The surface that this nanobody covered is mostly helical, with nonpolar and aromatic side chains set among glutamates, and it extends onto neighbouring loops and strands. It belongs to a Nocardia protein, the Activator of Hsp90 ATPase homologue 1/2-like C-terminal domain-containing protein.

Target sequence, possibly a single domain of the protein: MPTPTGAITPTPDGRDLVITRSLGLPIEEVWARLTDPHLTAGWYGTWEGEAGTGNSIRVQLRFEEGEPWTGMNIDECTPPIHLALSSTDQIGVWRLEVTLLDTGAATEVRLVHHLTSEYQLAEIPQIGPGWEYYADMFVAACTHTERPDFADYYPAMSGYYAQRAS

Starting nanobody: AVQLQASGGGFVQPGGSLRLSCAASGFTSEIAAMGWFRQAPGKEREFVSYIDRVVDSTYYEDSVKGRFTISRDNSKNTVYLQMNSLRAEDTATYYCAARDSELSRFFLSLYWGQGTQVTVSS

Backbone model:
Amino acid sequence: MPTPTGAITPTPDGRDLVITRSLGLPIEEVWARLTDPHLTAGWYGTWEGEAGTGNSIRVQLRFEEGEPWTGMNIDECTPPIHLALSSTDQIGVWRLEVTLLDTGAATEVRLVHHLTSEYQLAEIPQIGPGWEYYADMFVAACTHTERPDFADYYPAMSGYYAQRAS
Amino acid sequence: AVQLQASGGGFVQPGGSLRLSCAASGFTSEIAAMGWFRQAPGKEREFVSYIDRVVDSTYYEDSVKGRFTISRDNSKNTVYLQMNSLRAEDTATYYCAARDSELSRFFLSLYWGQGTQVTVSS
């Protein structure tokens, strides 16, 4: 059974949700799994558009009901170490960062969700388990192991995140 | 089809009270959370209050704490917002929103109602 790992830390504009995973793979291989649309299809969803900083892409959320497409802006992309994405909806801006670090023996993957709206702060008990699930979907795709089951994450991990959000 | 029907808006003087209600229908699974947002002309939609029965919690935006109370009748899939001590700055269209328990992986998705107008004016 998975155990929640994320941290919730205060920021000037809200809070950061931080999840870290370590993979015994070269940084370029981890980067490819994070960014190549044929590979992202296996853990998050495929995407279309022009890569690179300043461009907008469309991502298909293959593991969500209806497999909907959503738009994302690539705010910064420095291969193979850093990717910043944003998406705007009616209630705010969703800001995500992924940083890869070559530790010598492994690649560390650090996901940060910058929670800057009151709605996002209220939804930490849902958002946290969702990112735990997708982080483990990513690890499973990288290691060719069995995919996690979302039923093991939500609502099971909600209490952990609710406590840290208070 | 999923529907959220908000009602109870109206015209009220400053210091007055209104009670909004929102009835949900068409969901195929349990509704995990329901709440309210508001949007004044020329402004972005802002969060007001939310009730989440999965973690048994309520949340209020700072400017409404102590004046607004959210409650929910789970047997009727209905959420209420009791608004007391209303101020001119509370004037907005109030939108009901809900999150489906079957869509919990889909953390970015809310269902929205049409909204009900609240006007606070002397």

All structures here were predicted, and every outcome was computed from their interfaces rather than measured. Residues are numbered sequentially along each chain, not by an antibody scheme.

In the starting design, the binder's CDR2 loop lay against the target helix bearing Tyr119, Ala122 and Glu123, while CDR3 reached toward target Glu64, Trp94 and Gln126. Framework aromatics covered target Ile91 and Tyr119. Each trial made one edit to the running best, which at first was the starting design.

## Trial 1: Leu110 to Gly

Binder Leu110, in CDR3, rested against target Tyr119 and was changed to glycine. Predicted affinity fell sharply, and the leucine was kept. The variant could not be placed on the target with confidence, so its contacts are unknown. Removing the side chain probably took away nonpolar cover for the tyrosine ring, and glycine may also have loosened the loop.

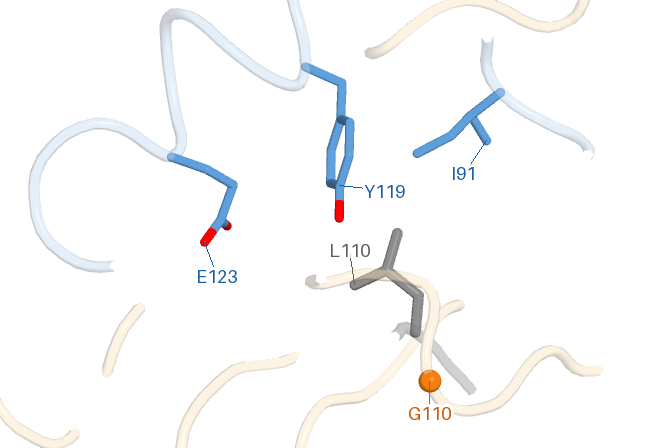
Leu110 to Gly, with the old side chain in gray, the new residue in orange, and target Ile91, Tyr119 and Glu123 in blue. These views use one predicted model apiece and draw its polar contacts as dashes; a bond that most other predictions lack is treated as absent in the text.

## Trial 2: Val55 to Gln

Glutamine replaced binder Val55, a CDR2 residue that touched target Pro125 and Ser158. The variant ranked worse than the running best and was dropped. Gln55 still reached Ser158 but no longer met Pro125. A compact nonpolar side chain likely suits the proline ring better than a long, flexible amide does.

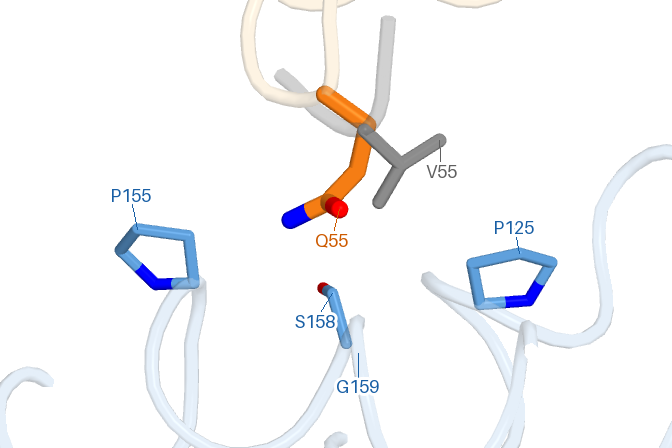
Val55 to Gln beside target Pro125, Pro155, Ser158 and Gly159.

## Trial 3: Ala32 to Tyr

In CDR1, binder Ala32 had no lasting contact with the target and was enlarged to tyrosine. The ranking was essentially unchanged, so alanine stayed. The new ring leaned on target Tyr154, but binder Val54 lost its own contact with that residue, and binder Glu61 came close to the similarly charged target Glu118. The gains and losses may have cancelled.

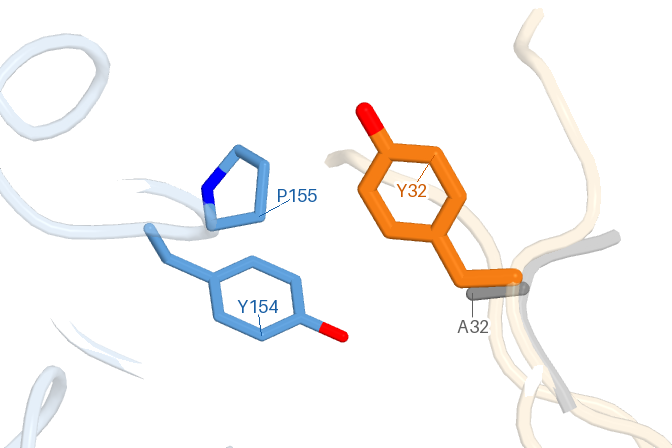
Ala32 to Tyr with target Tyr154 and Pro155.

## Trial 4: Tyr59 to Arg

Binder Tyr59, in CDR2, hydrogen-bonded to target Glu118 and lay against Ala122. With arginine in its place, predicted affinity was about the same, and the edit was not carried forward. Arg59 kept the Ala122 contact without the hydrogen bond. In this setting, a positive charge near an acidic helix may have offset the loss, although no salt bridge appeared.

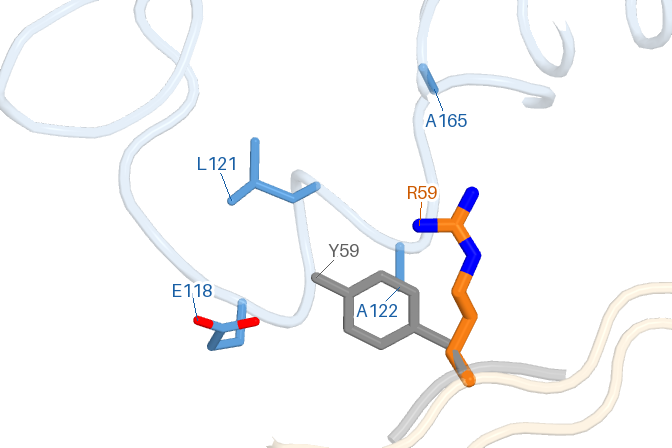
Tyr59 to Arg near target Glu118, Leu121, Ala122 and Ala165.

## Trial 5: Ser57 to Arg

Binder Ser57, a CDR2 residue with no consistent partner on the target, became arginine. The design ranked better and became the running best. Arg57 lay against target Ala162 and hydrogen-bonded to its backbone, while binder Phe47 lost touch with target Ala122. The longer side chain probably helped by reaching a helix that serine could not.

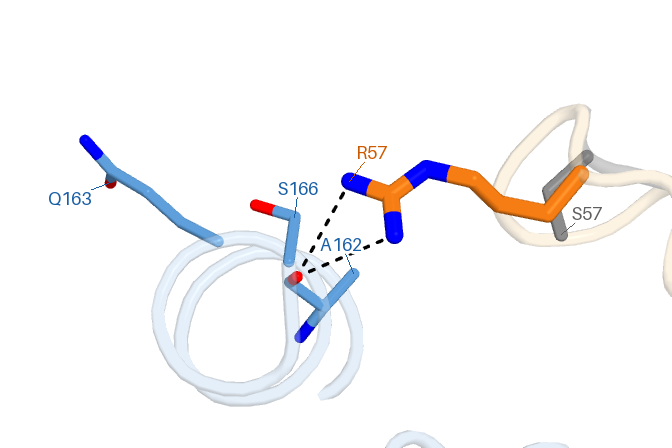
Ser57 to Arg with target Ala162, Gln163 and Ser166.

## Trial 6: Val54 to Ser

Serine replaced binder Val54, which sat in CDR2 against target Tyr154. By the model, this variant was far less likely to bind, and valine was retained. Ser54 still touched Tyr154 and even hydrogen-bonded to it, but binder Val55 lost contact with target Ala162. The polar bond apparently could not replace valine's nonpolar bulk, though these modest contact changes do not fully explain so large a drop.

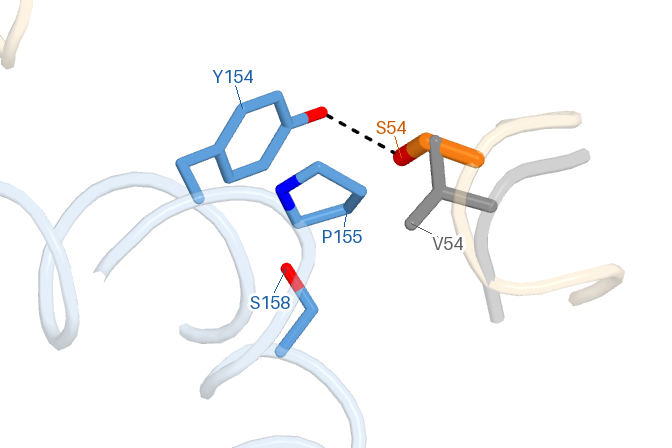
Val54 to Ser beside target Tyr154, Pro155 and Ser158.

## Trial 7: Tyr59 to Gly

Binder Tyr59, whose partner in the running best was now target Ala122, was cut back to glycine. Predicted affinity was much lower, and the edit was discarded. Gly59 made no lasting contact. Although binder Phe47 regained Ala122, binder Tyr50 no longer rested on target Tyr119, and binder Val55 parted from target Pro125 and Ala162. These scattered losses suggest that the ring helped seat CDR2 as a whole.

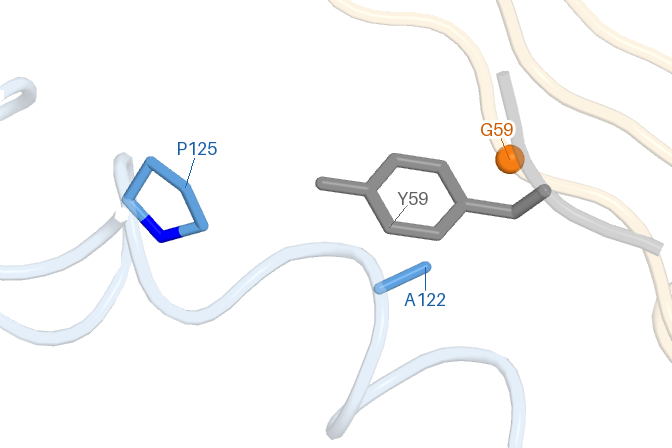
Tyr59 to Gly with target Ala122 and Pro125.

## Trial 8: Phe107 to Glu

Binder Phe107, in CDR3, touched target Trp94 and Trp131 and was changed to glutamate. The variant ranked about level with the running best, which stayed as it was. Glu107 found no regular partner on the target. Since losing the aromatic contacts cost so little, they probably carried little of the interface.

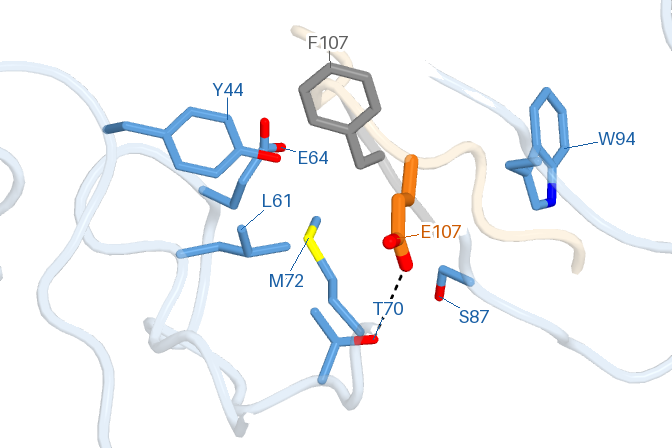
Phe107 to Glu among target Tyr44, Leu61, Glu64 and Trp94.

## Trial 9: Phe107 to Tyr

The same binder Phe107, next to target Trp94 and Trp131, gained a hydroxyl as tyrosine. Predicted affinity hardly moved, and phenylalanine remained. Tyr107 lay against target Leu61 and Glu64 instead, with a hydrogen bond from its backbone to Glu64. This position seemed to tolerate different side chains and placements.

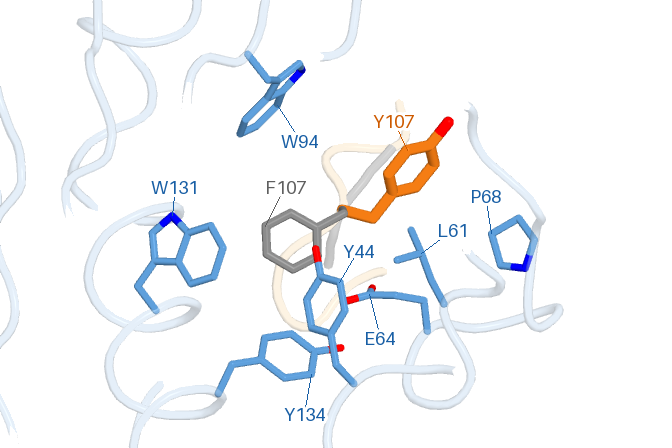
Phe107 to Tyr among target Leu61, Glu64, Trp94 and Trp131.

## Trial 10: Tyr59 to Asp

Aspartate replaced binder Tyr59 over target Ala122. Predicted affinity fell, so the tyrosine was kept. Asp59 still touched Ala122, and binder Arg57 gained contact with target Pro125. However, the hydrogen bonds from Arg57 to the target Ala162 backbone and from binder Arg45 to target Gln90 were lost. A short acidic side chain may suit this acidic helix poorly and may have drawn Arg57 out of place.

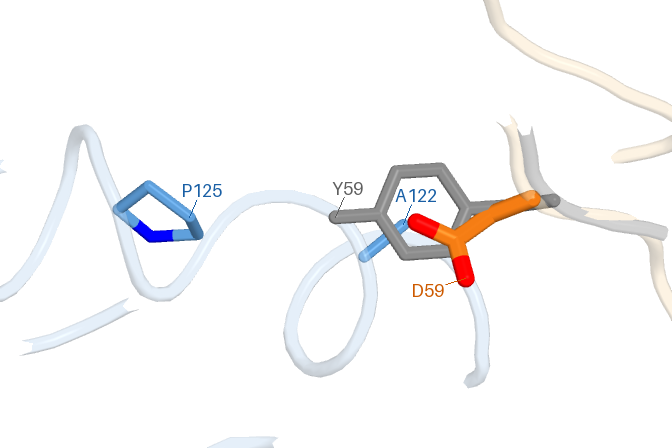
Tyr59 to Asp beside target Ala122 and Pro125.

## Trial 11: Tyr59 to Arg alongside Arg57

Binder Tyr59, resting on target Ala122, was again changed to arginine, this time in a design carrying Arg57. It ranked far worse and was set aside. Arg59 kept the Ala122 contact, but Arg57 lost its hydrogen bond to the target Ala162 backbone. The same edit had been neutral alongside Ser57, so the neighbouring arginines may have crowded or repelled each other. An edit's effect can depend on the edits made before it.

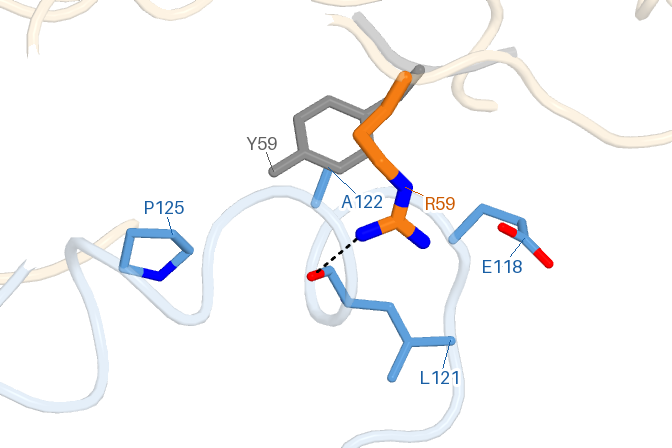
Tyr59 to Arg with target Glu118, Leu121, Ala122 and Pro125.

## Trial 12: Tyr59 to Met

Methionine, nonpolar but flexible, took the place of binder Tyr59 against target Ala122. The model rated the variant less likely to bind, and it was not kept. Met59 held the Ala122 contact, while binder Arg57 moved its hydrogen bond from the backbone of target Ala162 to that of Ala122. Binder Tyr50 also lost its hydrogen bond to target Glu123. Touching Ala122 was evidently not enough, perhaps because the rigid ring also positioned its neighbours.

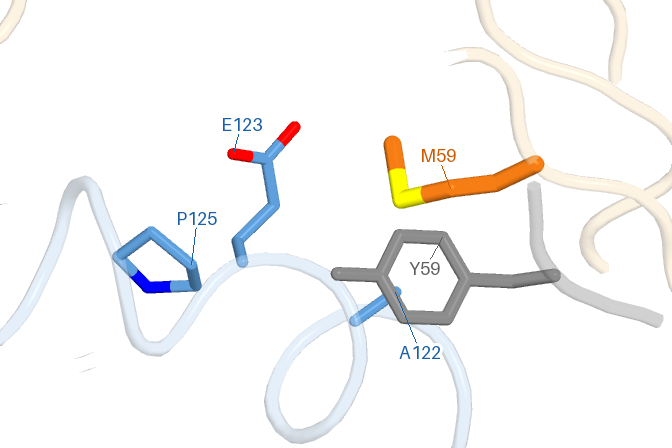
Tyr59 to Met near target Ala122, Glu123 and Pro125.

## Trial 13: Asp52 to Asn

Binder Asp52, in CDR2, was changed to asparagine. It had no stable target contact in the running best, though in the starting design it had sat close to target Glu123, another acid. Predicted affinity rose, and this design, carrying Asn52 and Arg57, became the running best. Asn52 hydrogen-bonded to Glu123 and to the target Ala122 backbone, and binder Phe47, Arg105 and Phe106 gained contacts too. The likely reason is that an amide of similar size removed a negative charge near Glu123 and supplied a hydrogen-bond donor.

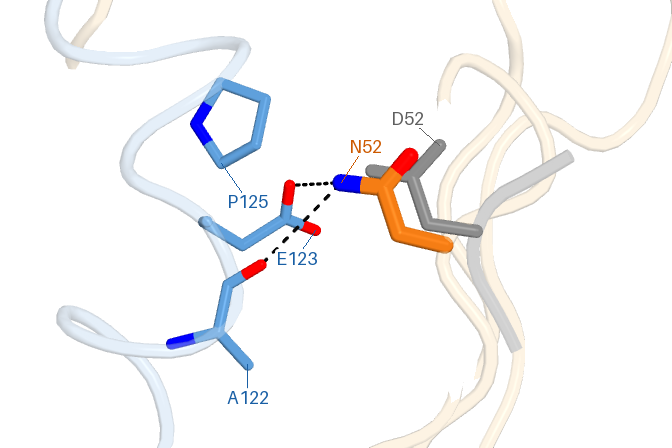
Asp52 to Asn with target Ala122, Glu123 and Pro125.

## Trial 14: Arg57 to Tyr

Binder Arg57, which touched target Ala162 and hydrogen-bonded to its backbone, became tyrosine. Predicted affinity was higher, and the variant took over as the running best. The ring settled among target Ala122, Pro125, Ala162 and Ala165 and hydrogen-bonded to the Leu121 backbone. Binder Tyr59 regained its bond to target Glu118, although binder Asn52 lost its hydrogen bonds. Tyrosine probably filled the nonpolar space between the helices better than arginine had.

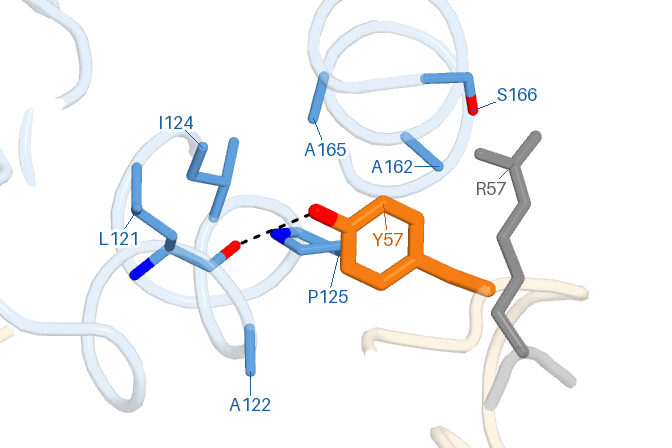
Arg57 to Tyr among target Leu121, Ala122, Pro125, Ala162 and Ala165.

## Trial 15: Leu103 to Gly

Binder Leu103, in CDR3, leaned on target Phe150 and was reduced to glycine. The ranking held roughly steady, and leucine stayed. Gly103 gave up Phe150 but formed a hydrogen bond between its own backbone and that of target Glu65, while binder Phe107 picked up target Glu64 and Pro68. A closer fit to this target loop may have compensated for the missing side chain.

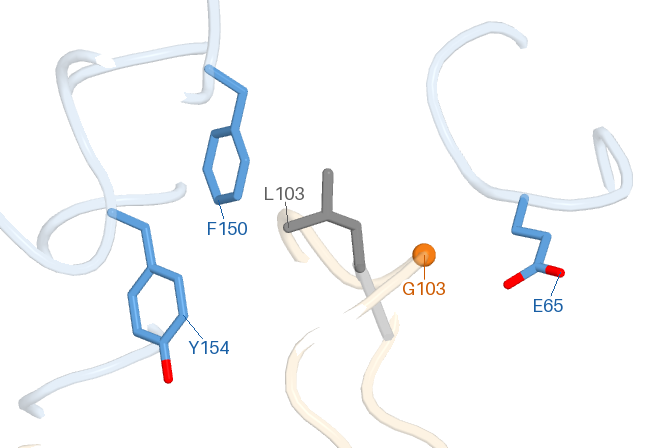
Leu103 to Gly near target Glu65, Phe150 and Tyr154.

## Trial 16: Ser104 to Gly

Glycine replaced binder Ser104, a CDR3 residue that hydrogen-bonded to target Glu64 and, through its backbone, to Gln126. By the model, the variant was about as likely to bind, and the running best stood. Gly104 only grazed target Glu64 and Phe150, and binder Phe106 replaced Phe107 against target Leu61. The serine's bonds may have added little, as often happens when water can satisfy the same groups.

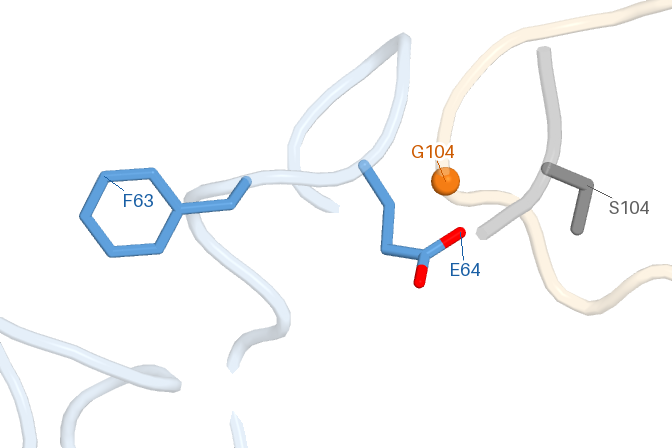
Ser104 to Gly beside target Phe63 and Glu64.

## Trial 17: Tyr50 to Glu

Binder Tyr50, in CDR2, lay across target Tyr119, Ala122 and Glu123, hydrogen-bonding to Tyr119 and Glu123. With glutamate there, the design ranked worse, and tyrosine was retained. Glu50 lost those contacts and put a negative charge near Glu123, while binder Asp62 came close to target Glu118. Both the missing ring and charge repulsion probably contributed.

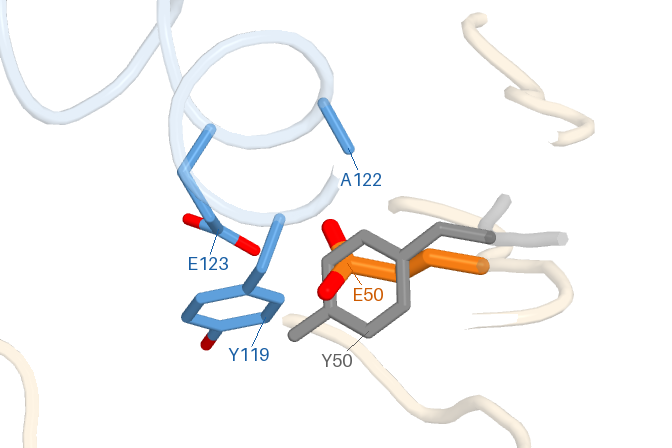
Tyr50 to Glu with target Tyr119, Ala122 and Glu123.

## The final design and the target's preferences

The overall best was the design from trial 14, which differed from the start by Asp52 to Asn and Ser57 to Tyr. It ranked far better than the starting design, and its interface was predicted with confidence.

Final nanobody: AVQLQASGGGFVQPGGSLRLSCAASGFTSEIAAMGWFRQAPGKEREFVSYINRVVDYTYYEDSVKGRFTISRDNSKNTVYLQMNSLRAEDTATYYCAARDSELSRFFLSLYWGQGTQVTVSS

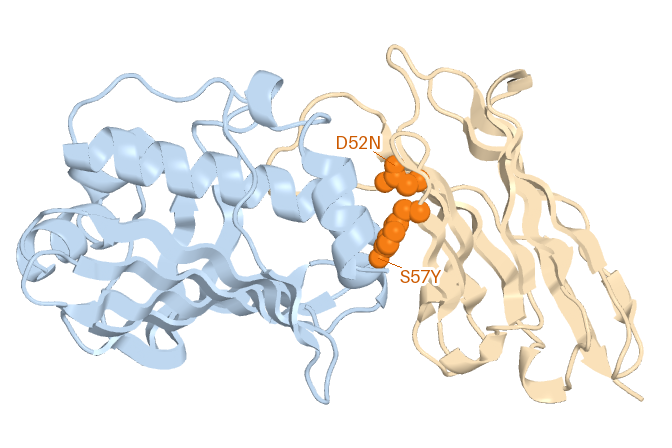
The whole final complex, with the target in pale blue, the binder in pale orange and the side chains that differ from the start as orange spheres.

The predictions favored a CDR2 that laid aromatic and compact nonpolar side chains against the target's helices. Tyrosine did best at binder position 57, where it bridged target Ala122 and Ala162. It also suited binder positions 50 and 59, pairing ring contact with hydrogen bonds to target Glu123 and Glu118, respectively. Valine ranked above the polar replacements tried at binder positions 54 and 55, and neutral asparagine ranked above aspartate at 52.

In CDR3, the predictions favored keeping Leu110 against target Tyr119, whereas binder positions 103, 104 and 107 tolerated the edits tried, as did 32 in CDR1. Binder Arg99, which formed a salt bridge with target Glu123, was never edited, nor were Arg105, Phe106 or the framework aromatics, so their importance rests on modelled contacts alone.

The predictions disfavored acidic side chains at binder positions 50, 52 and 59, glycine at 59 or 110, and arginines at 57 and 59 together. Overall, they favored a binder that covered the target's nonpolar patches closely and offered its helical glutamates hydrogen-bond donors instead of more negative charge.